User: The target is a single-stranded DNA-binding protein from Bacillota, possibly just one domain of it, and the binder is an antibody Fv.

Target sequence: MNVVNLIGRITKDIELRATESGISIVSMFVAVNNGKDKDGNEKPADFPKVYVYDKQAENVNKYCQKGSLVGITGRIKTRTWEKEDGTNGYETYISASNVQFLDPKKSDSVPLPEPDYVPEKEEEEEENNPYADFGEQIEISDEDLPF

Starting design: VH: QVQLVQSGAEVKKPGASVKVSCKASGYTITDYRMSWVRQAPGQGLEWMGVIDPKKTPKYAQKLQGRVTMTTDTSTSTAYMELRSLRSDDTAVYYCARVTMGSFDVWGQGTTVTVSS VL: DIQMTQSPSSLSASVGDRVTITCRASEDIIELFSWYQQKPGKAPKLLIYAADRLQTGVPSRFSGSGSGTDFTLTISSLQPEDFATYYCQQPYGLFTFGQGTKLEIK

Predicted complex (target, then binder):
Amino acid sequence: MNVVNLIGRITKDIELRATESGISIVSMFVAVNNGKDKDGNEKPADFPKVYVYDKQAENVNKYCQKGSLVGITGRIKTRTWEKEDGTNGYETYISASNVQFLDPKKSDSVPLPEPDYVPEKEEEEEENNPYADFGEQIEISDEDLPF
Amino acid sequence: QVQLVQSGAEVKKPGASVKVSCKASGYTITDYRMSWVRQAPGQGLEWMGVIDPKKTPKYAQKLQGRVTMTTDTSTSTAYMELRSLRSDDTAVYYCARVTMGSFDVWGQGTTVTVSS
Amino acid sequence: DIQMTQSPSSLSASVGDRVTITCRASEDIIELFSWYQQKPGKAPKLLIYAADRLQTGVPSRFSGSGSGTDFTLTISSLQPEDFATYYCQQPYGLFTFGQGTKLEIK
């Protein structure tokens, strides 16, 4: 059995990008509270990395921002890659199958910010995050369909 | 039941054009991208291009300028037209629905033979 | 562009054997990776998506694994109906298929 369920708040590391074939990808870190110790002090949070794909990635980017409360259902996965020095990198992450938006509805009065340019271009955006899971940014193509 | 049904086999001469149709049923064609893939006799799968009904199609570099992919939403039908046919365009042509980067539903294939 | 190196190009195996087919991507791709089966005269059929997820209606003897650059399709106990050609595919660049692996059953 490989199932993850968590509730947490999105950090400012959320970035939307697209592959050259047009798949939207969001990578983000979600702060998960661990409650308080016996003295009433907050325990350190955990910051699992979460990947979201396709239409859900677009919806996360459209409706969420830093501090948004989300519920995530998914599974734990691992990946490896070869680093520049010839050694292997290793990453554990959550592959999201469902993302629930747990904040009060935001669309009542605030439209999404509009980009300065058309996001449907053919070039990729680079993704930088503290856990560097790609050595190379991928091409951006906004061609995608939900599952 | 999701299905993709393609038009029948075609025999063409070099320099002609062919237009293959792919009728979708069991889902809304505008909700998914459509890809075209061909396979020459005895060869592997070769991706040709992808169309999102809402965006400009993308084509494989070697086919740029010779291929046009369109969608008619009123008939739920995708089309692939290949112009200036050559003998090495002889292949089976497939349409396939794209879901999260995979091709989850395929048409039955359309054989196009280019011969003098 | 992302190249897919699929191996072996062909193999023969007996009914009941465990078979492994591999693909290597020229660049790190996370997990959106697919395997297809194609029988002579038929359209390809999706077996595995997202590297390790079984498509509906596919027998549980098929499994996928891997991430990053190295991906594997495994058939745990080969059946006579598994005679086919198998293709891997990635969608991070433009869509690219591996060259194919022809599986012959002895």
């Amino acid at each position: 059995m490989n199932v993850v369920n968590l509730i947490g708040r999105i950090t400012k590391d959320i970035e939307l990008r697209a592959t050259e074939s047009g798949i939207s990808i969001v990578s983000m870190f979600v702060a998960v509270n661990n409650g308080k110790d016996k003295d009433g002090n907050e325990k350190p949070a955990d910051f699992p990395k979460v990947y979201v794909y396709d239409k859900q990635a677009e919806n996360v980017n459209k409706y969420c921002q830093k501090g948004s409360l989300v519920g995530i259902t998914g599974r734990i996965k691992t990946r490896t890659w070869e680093k520049e020095d010839g050694t292997n990198g290793y990453e554990t992450y959550i592959s999201a199958s469902n993302v629930q938006f747990l904040d009060p509805k935001k669309s009542d009065s605030v439209p999404l910010p509009e980009p300065d340019y058309v996001p449907e271009k053919e070039e990729e955006e680079e993704e930088n995050n503290p856990y560097a899971d790609f050595g190379e940014q991928i091409e951006i193509s906004d061609e995608d369909l939900p599952f | 039941q999701v299905q993709l049904v393609q038009s029948g086999a075609e025999v063409k001469k070099p320099g002609a054009s062919v237009k293959v149709s792919c009728k979708a049923s069991g889902y809304t064609i505008t909700d998914y991208r459509m890809s075209w893939v061909r396979q020459a006799p005895g060869q592997g799968l070769e991706w040709m291009g992808v169309i999102d009904p809402k965006k400009t199609p993308k084509y494989a570099q070697k086919l740029q300028g010779r291929v046009t992919m369109t969608t008619d939403t009123s008939t739920s039908t995708a089309y692939m037209e290949l112009r200036s046919l050559r003998s090495d365009d002889t292949a089976v042509y497939y349409c396939a629905r794209v879901t999260m980067g995979s091709f989850d539903v395929w048409g039955q294939g359309t054989t196009v033979t280019v011969s003098s | 562009d992302i190249q897919m190196t699929q191996s072996p190009s062909s193999l023969s195996a007996s009914v009941g054997d465990r078979v492994t087919i591999t693909c290597r991507a020229s660049e790190d791709i996370i997990e959106l990776f697919s395997w297809y089966q194609q029988k002579p005269g038929k359209a390809p059929k999706l077996l595995i998506y997202a590297a390790d997820r079984l498509q509906t209606g596919v027998p549980s003897r098929f499994s996928g694994s891997g991430s990053g650059t190295d991906f594997t399709l495994t058939i745990s106990s080969l059946q006579p109906e598994d005679f086919a050609t198998y293709y891997c595919q990635q969608p991070y660049g433009l869509f690219t298929f591996g060259q194919g692996t022809k599986l012959e059953i002895k």

Where is the site?

Model: It spans a loop around Glu20 and Ser21 and strands bearing Tyr53, Arg75, Lys77, Arg79 and Tyr93. Target residues have no prefix, while H: and L: mark the antibody's heavy and light chains, each numbered sequentially. All structures and outcomes here are computer predictions, not measurements.

User: What do L:Asp52→Leu and L:Tyr92→Asn do together?

Model: Predicted affinity is lower. Leucine rests against Arg75 and Lys77 but cannot keep the aspartate's salt bridges. Asparagine retains the backbone hydrogen bond with Glu20 and adds one to Asn128, but gives up packing on Thr19 and Ile25. Either edit could be responsible, and the starting sequence remains the working design.

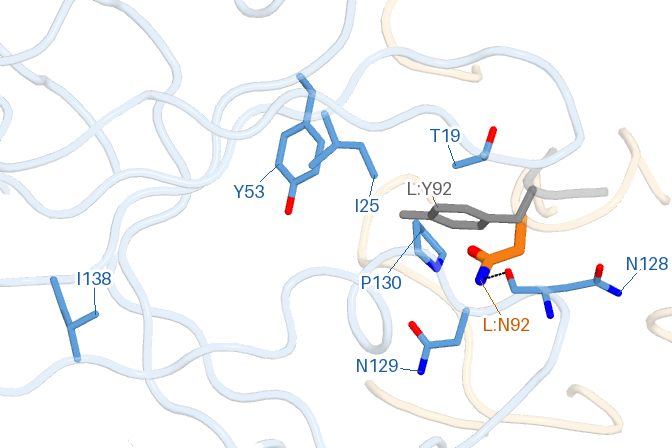
L:Tyr92→Asn near Thr19, Ile25 and Asn128, with the old side chain gray, the new one orange and target residues blue. The close-ups each come from a single predicted structure, whose polar contacts are dashed; the discussion ignores those that don't recur across predictions.

User: And H:Tyr32→Met?

Model: Computed binding hardly changes. Neither side chain makes steady contact with the target, and the edit is left out.

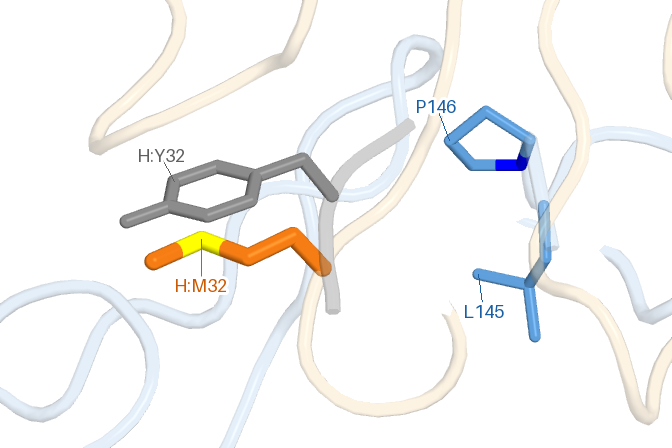
H:Tyr32→Met with Leu145 and Pro146.

User: What about L:Glu31→Phe?

Model: It is expected to reduce affinity sharply. The glutamate hydrogen-bonds to Tyr53, Tyr93 and Ser95 and forms a salt bridge with Lys77, none of which a phenyl ring can do. The variant has no reliable pose, so its contacts are unknown. The glutamate stays.

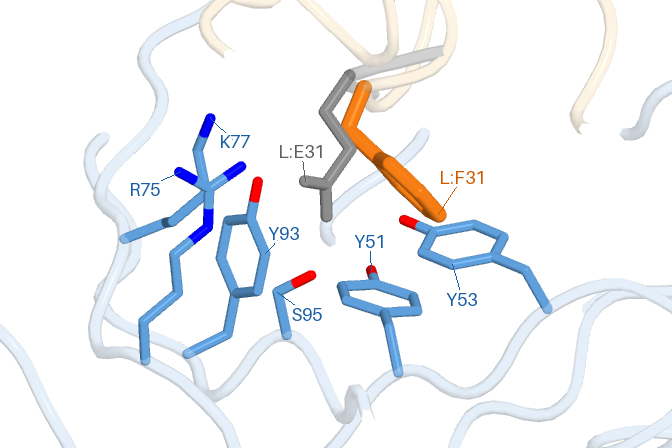
L:Glu31→Phe laid onto the earlier design's pose, among Tyr53, Lys77, Tyr93 and Ser95.

User: How does L:Asp52→Tyr fare?

Model: Predicted affinity is about the same. Tyrosine trades the salt bridges for packing against Arg75 and Lys77 and a hydrogen bond to Ser95, which may compensate. Charge here seems dispensable, though the working design keeps aspartate.

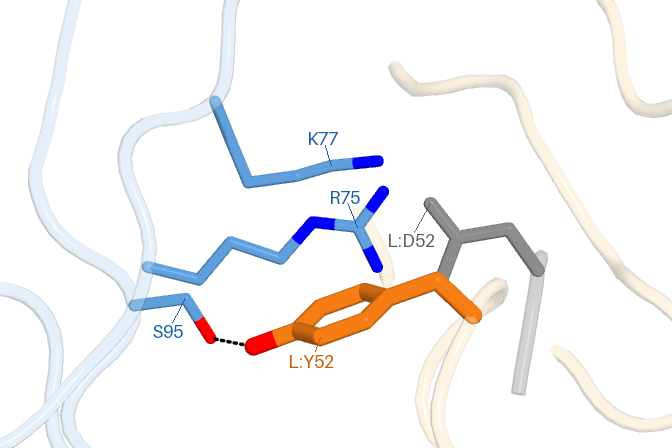
L:Asp52→Tyr beside Arg75, Lys77 and Ser95.

User: And L:Leu94→Ile?

Model: Computed binding holds level. Both isomers lie against Glu20, and a shift in pose exchanges some neighboring contacts for others. Leucine stays.

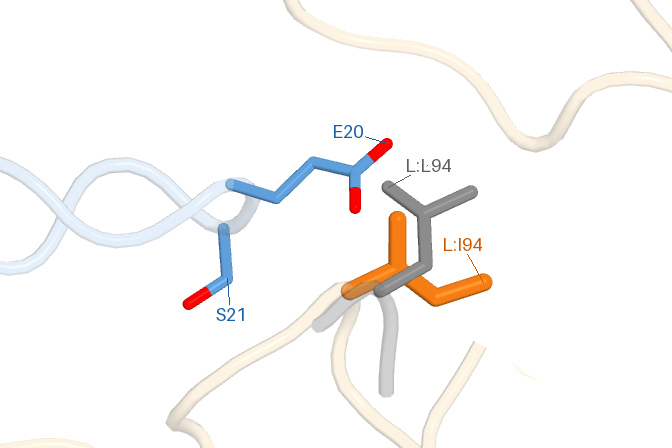
L:Leu94→Ile beside Glu20 and Ser21.

User: What does H:Arg33→Tyr do?

Model: It is expected to leave affinity much as it is. Arginine hydrogen-bonds to the Ser21 backbone, whereas tyrosine, in a shifted pose, packs on Ile23, Asp54 and Lys55 and bonds to Ser24 and Glu58. Losses elsewhere, including the H:Lys58 bond to Glu20, may cancel these gains. It is not adopted.

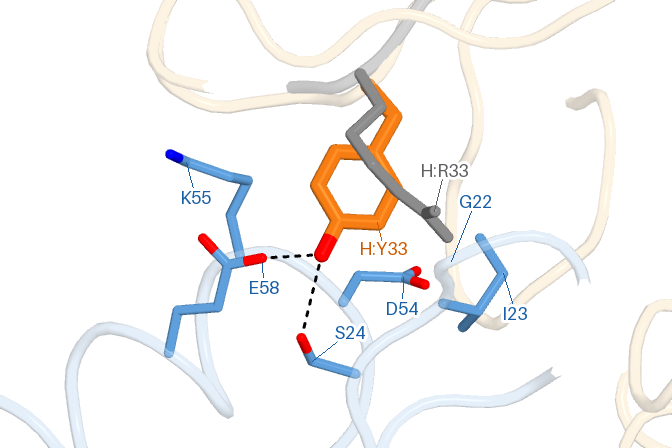
H:Arg33→Tyr near Ile23, Ser24, Asp54 and Glu58, with the old binder laid onto the new pose.

User: What about L:Tyr92→Met?

Model: Predicted affinity is higher, and this becomes the working design. Methionine keeps the Thr19 packing and the backbone bond with Glu20, though it loses Ile25. As the pose shifts, framework residues L:Gly66 and L:Ser67 gain hydrogen bonds to Lys77 and Tyr93. A flexible, nonpolar side chain may let the light chain settle more closely.

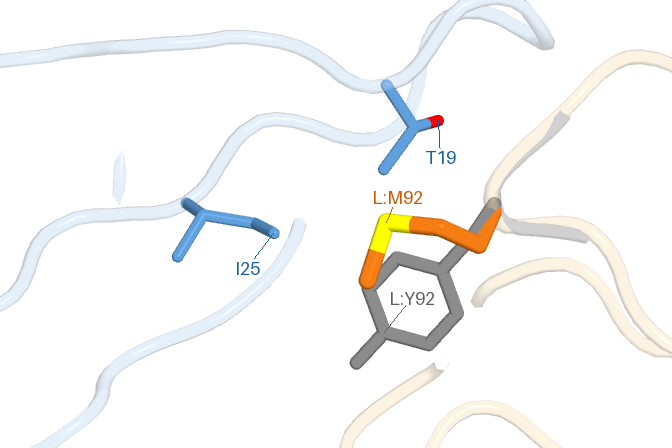
L:Tyr92→Met near Thr19 and Ile25, with the old binder laid onto the new pose.

User: And L:Ile30→Glu with L:Gly93→Lys?

Model: Computed binding goes down, so neither is kept. Glutamate finds a salt bridge with Arg17 but abandons isoleucine's packing on Tyr51, Arg79 and Tyr93. Lysine only grazes Glu20 and Ser21, losing glycine's backbone bond with Ser21. Their effects cannot be separated.

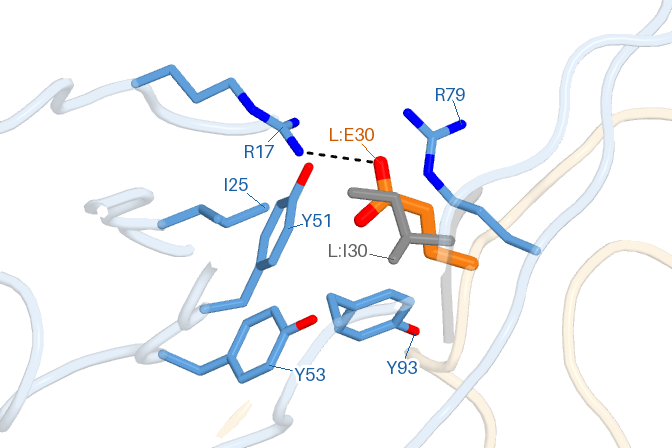
L:Ile30→Glu with Arg17, Tyr51, Arg79 and Tyr93.

User: What happens with L:Ile30→Thr?

Model: Predicted affinity is far lower, and isoleucine stays. Threonine holds no steady target contact, and the L:Gly66 and L:Ser67 hydrogen bonds disappear. The patch formed by Tyr51, Arg79 and Tyr93 appears to need a larger, hydrophobic partner.

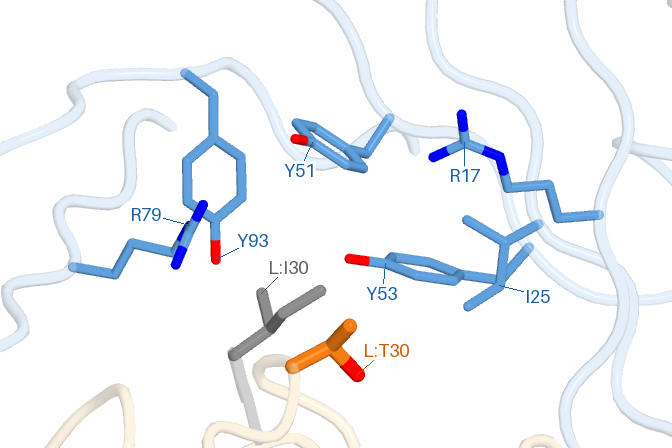
L:Ile30→Thr near Tyr51, Arg79 and Tyr93.

User: How about L:Asp28→Glu with L:Arg53→His?

Model: The pair is expected to reduce affinity and is dropped. Glutamate preserves the salt bridge with Arg79, while histidine bonds to Arg75 in place of arginine's contacts with Ser95 and Ser97. The L:Gly66 and L:Ser67 hydrogen bonds again vanish, though this trial cannot say which edit is responsible.

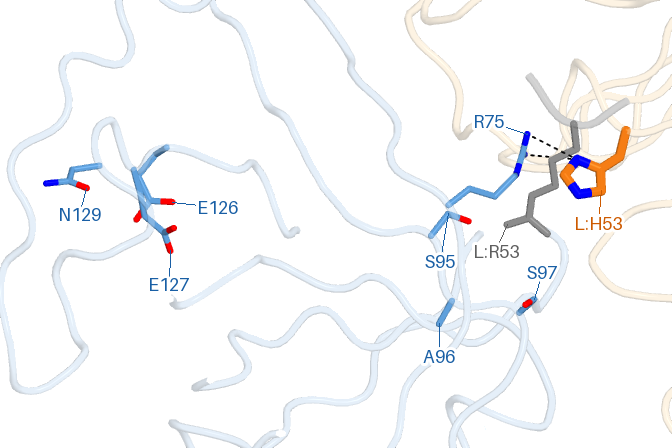
L:Arg53→His near Arg75, Ser95 and Ser97.

User: And L:Phe95→Tyr?

Model: Computed binding is essentially unchanged. Either ring packs on Ser21, and the added hydroxyl finds no target partner. Phenylalanine stays.

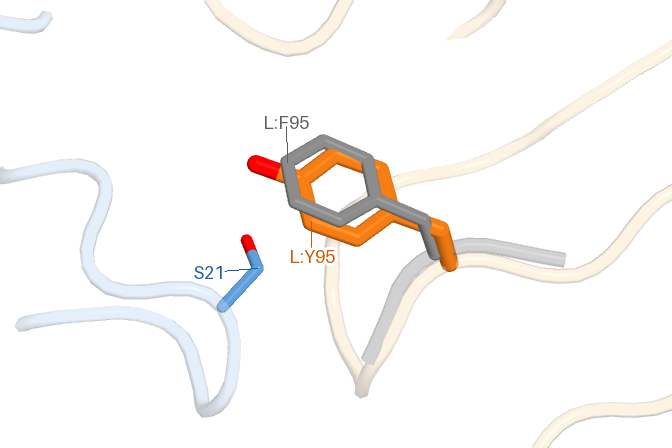
L:Phe95→Tyr beside Ser21.

User: What does H:Ser102→Ile do?

Model: Predicted affinity barely moves, and serine stays. Neither residue steadily touches the target. The shifted pose gains light-chain backbone bonds with Thr80 but loses the one from H:Met100 to Asp54.

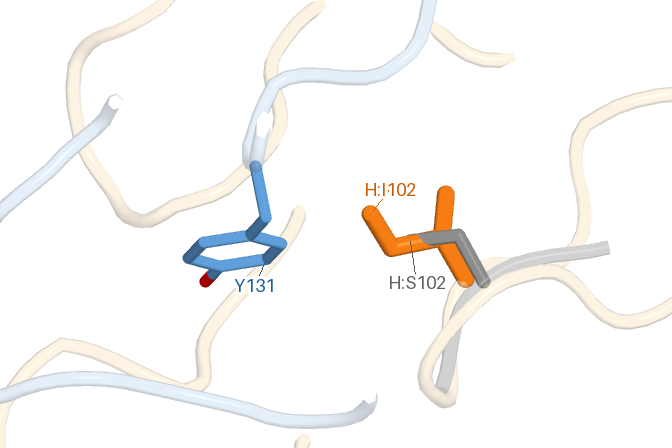
H:Ser102→Ile with Tyr131.

User: What about H:Tyr32→Asp?

Model: Computed binding goes up, and the edit joins the working design. Where tyrosine and methionine found no steady partner, aspartate forms a salt bridge with the target's Lys55, so its negative charge is the likely benefit. L:Asp28 and L:Thr69 also gain packing on Trp81.

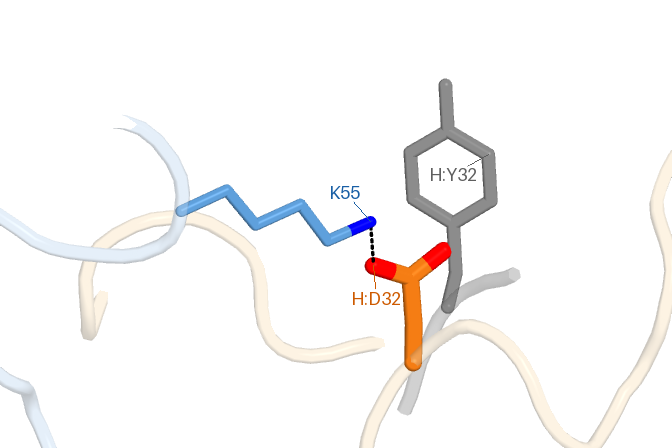
H:Tyr32→Asp beside the target's Lys55.

User: And H:Arg33→Lys with L:Pro91→Ala?

Model: Together they are expected to enhance affinity, and both are carried forward. Lysine still packs on Gly22, but bonds to its backbone instead of Ser21's. Alanine keeps proline's backbone bonds to Thr19 and Ser21 while losing Ile23. These contacts do not clearly explain the gain, and neither edit can be credited alone.

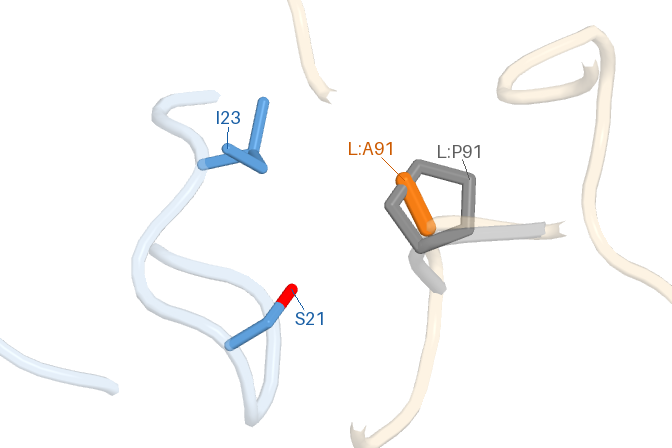
L:Pro91→Ala near Ser21 and Ile23, with the old binder laid onto the new pose.

User: How do H:Lys55→Arg and H:Lys58→Tyr fare?

Model: Predicted affinity is lower, so both lysines stay. Arginine merely brushes Gly22, from a position that had no steady contact. Tyrosine still hydrogen-bonds to Glu20, though the lysine's bond to its backbone is gone. Losing positive charge near that glutamate may matter, but the edits are not separated.

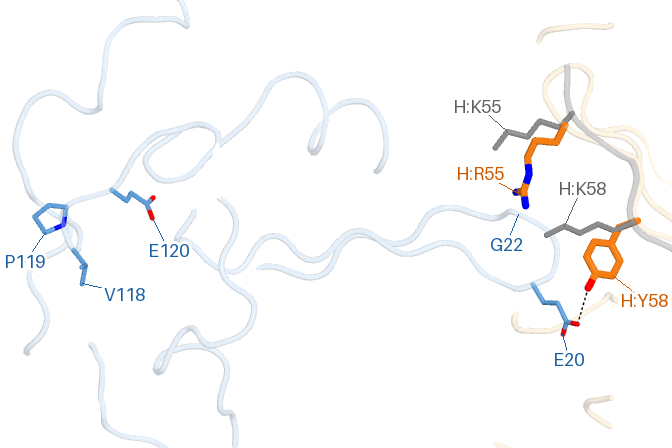
H:Lys58→Tyr and H:Lys55→Arg near Glu20 and Gly22.

User: What about L:Asp28→Glu alone?

Model: Computed binding goes down, and aspartate stays. The Arg79 salt bridge survives, but packing on Trp81 is lost, as are the L:Ile30 contact with Arg79 and the L:Glu31 salt bridge with Lys77. The extra methylene probably disturbs the loop's fit, which could also have contributed when this edit accompanied L:Arg53→His.

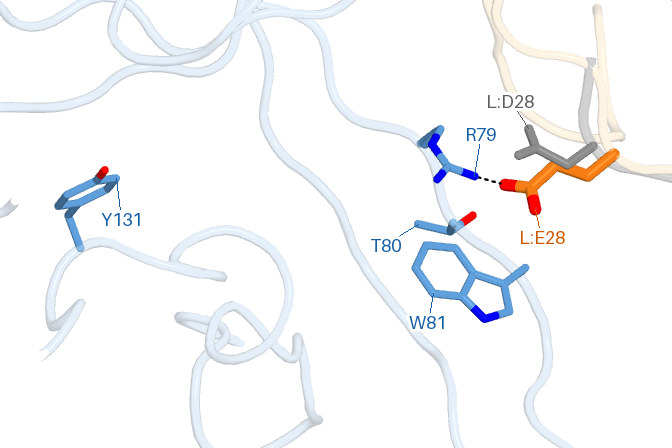
L:Asp28→Glu near Arg79, Thr80 and Trp81.

User: And L:Glu31→Leu with L:Phe95→Trp?

Model: They are expected to reduce affinity greatly, and neither is kept. Leucine packs on Tyr53, Lys77 and Tyr93 but loses glutamate's hydrogen bonds and salt bridge, and framework bonds to Lys77 and Thr80 go too. Tryptophan retains packing on Ser21 and Ile23 and adds a backbone bond to Ser21. Given the L:Glu31→Phe result, losing glutamate is the likelier cause, although tryptophan may contribute.

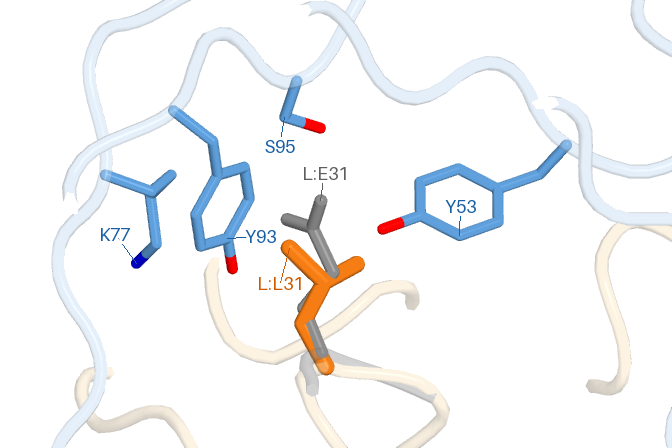
L:Glu31→Leu among Tyr53, Lys77, Tyr93 and Ser95.

User: Which design is best overall?

Model: The one carrying L:Tyr92→Met, H:Tyr32→Asp, H:Arg33→Lys and L:Pro91→Ala. Its predicted affinity is far higher than the starting design's, and its interface is modelled with confidence.

Final design: VH: QVQLVQSGAEVKKPGASVKVSCKASGYTITDDKMSWVRQAPGQGLEWMGVIDPKKTPKYAQKLQGRVTMTTDTSTSTAYMELRSLRSDDTAVYYCARVTMGSFDVWGQGTTVTVSS VL: DIQMTQSPSSLSASVGDRVTITCRASEDIIELFSWYQQKPGKAPKLLIYAADRLQTGVPSRFSGSGSGTDFTLTISSLQPEDFATYYCQQAMGLFTFGQGTKLEIK

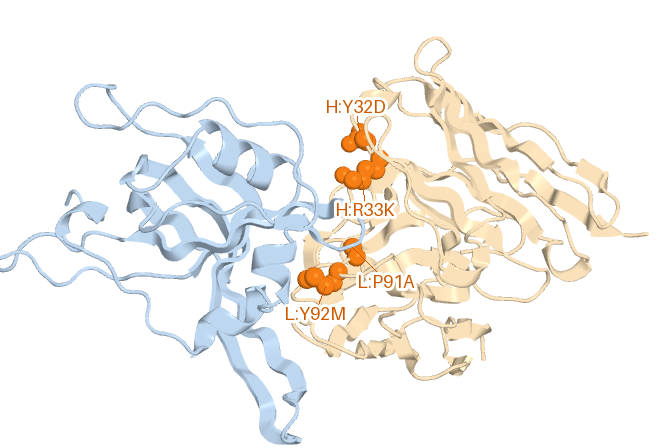
The whole final complex, with the target pale blue, the binder pale orange and side chains that differ from the start as orange spheres.

User: So what does this target want from a binder?

Model: The predictions favor an interface anchored by the first light-chain loop: L:Glu31 for the polar network of Tyr53, Lys77, Tyr93 and Ser95, hydrophobic L:Ile30 against Tyr51, Arg79 and Tyr93, and short, acidic L:Asp28 at Arg79. They also favor a negative charge at H:Asp32, facing the target's Lys55.

Along Thr19 to Gly22, the hydrogen bonds mostly involve backbone atoms. There the predictions favor flexible, nonpolar L:Met92 and the combination of H:Lys33 with L:Ala91. L:Asp52, L:Leu94, L:Phe95 and H:Ser102 each tolerate the single replacement tried.

They argue against making L:Glu31 nonpolar, making L:Ile30 small or polar, or lengthening L:Asp28, even when its salt bridge survives.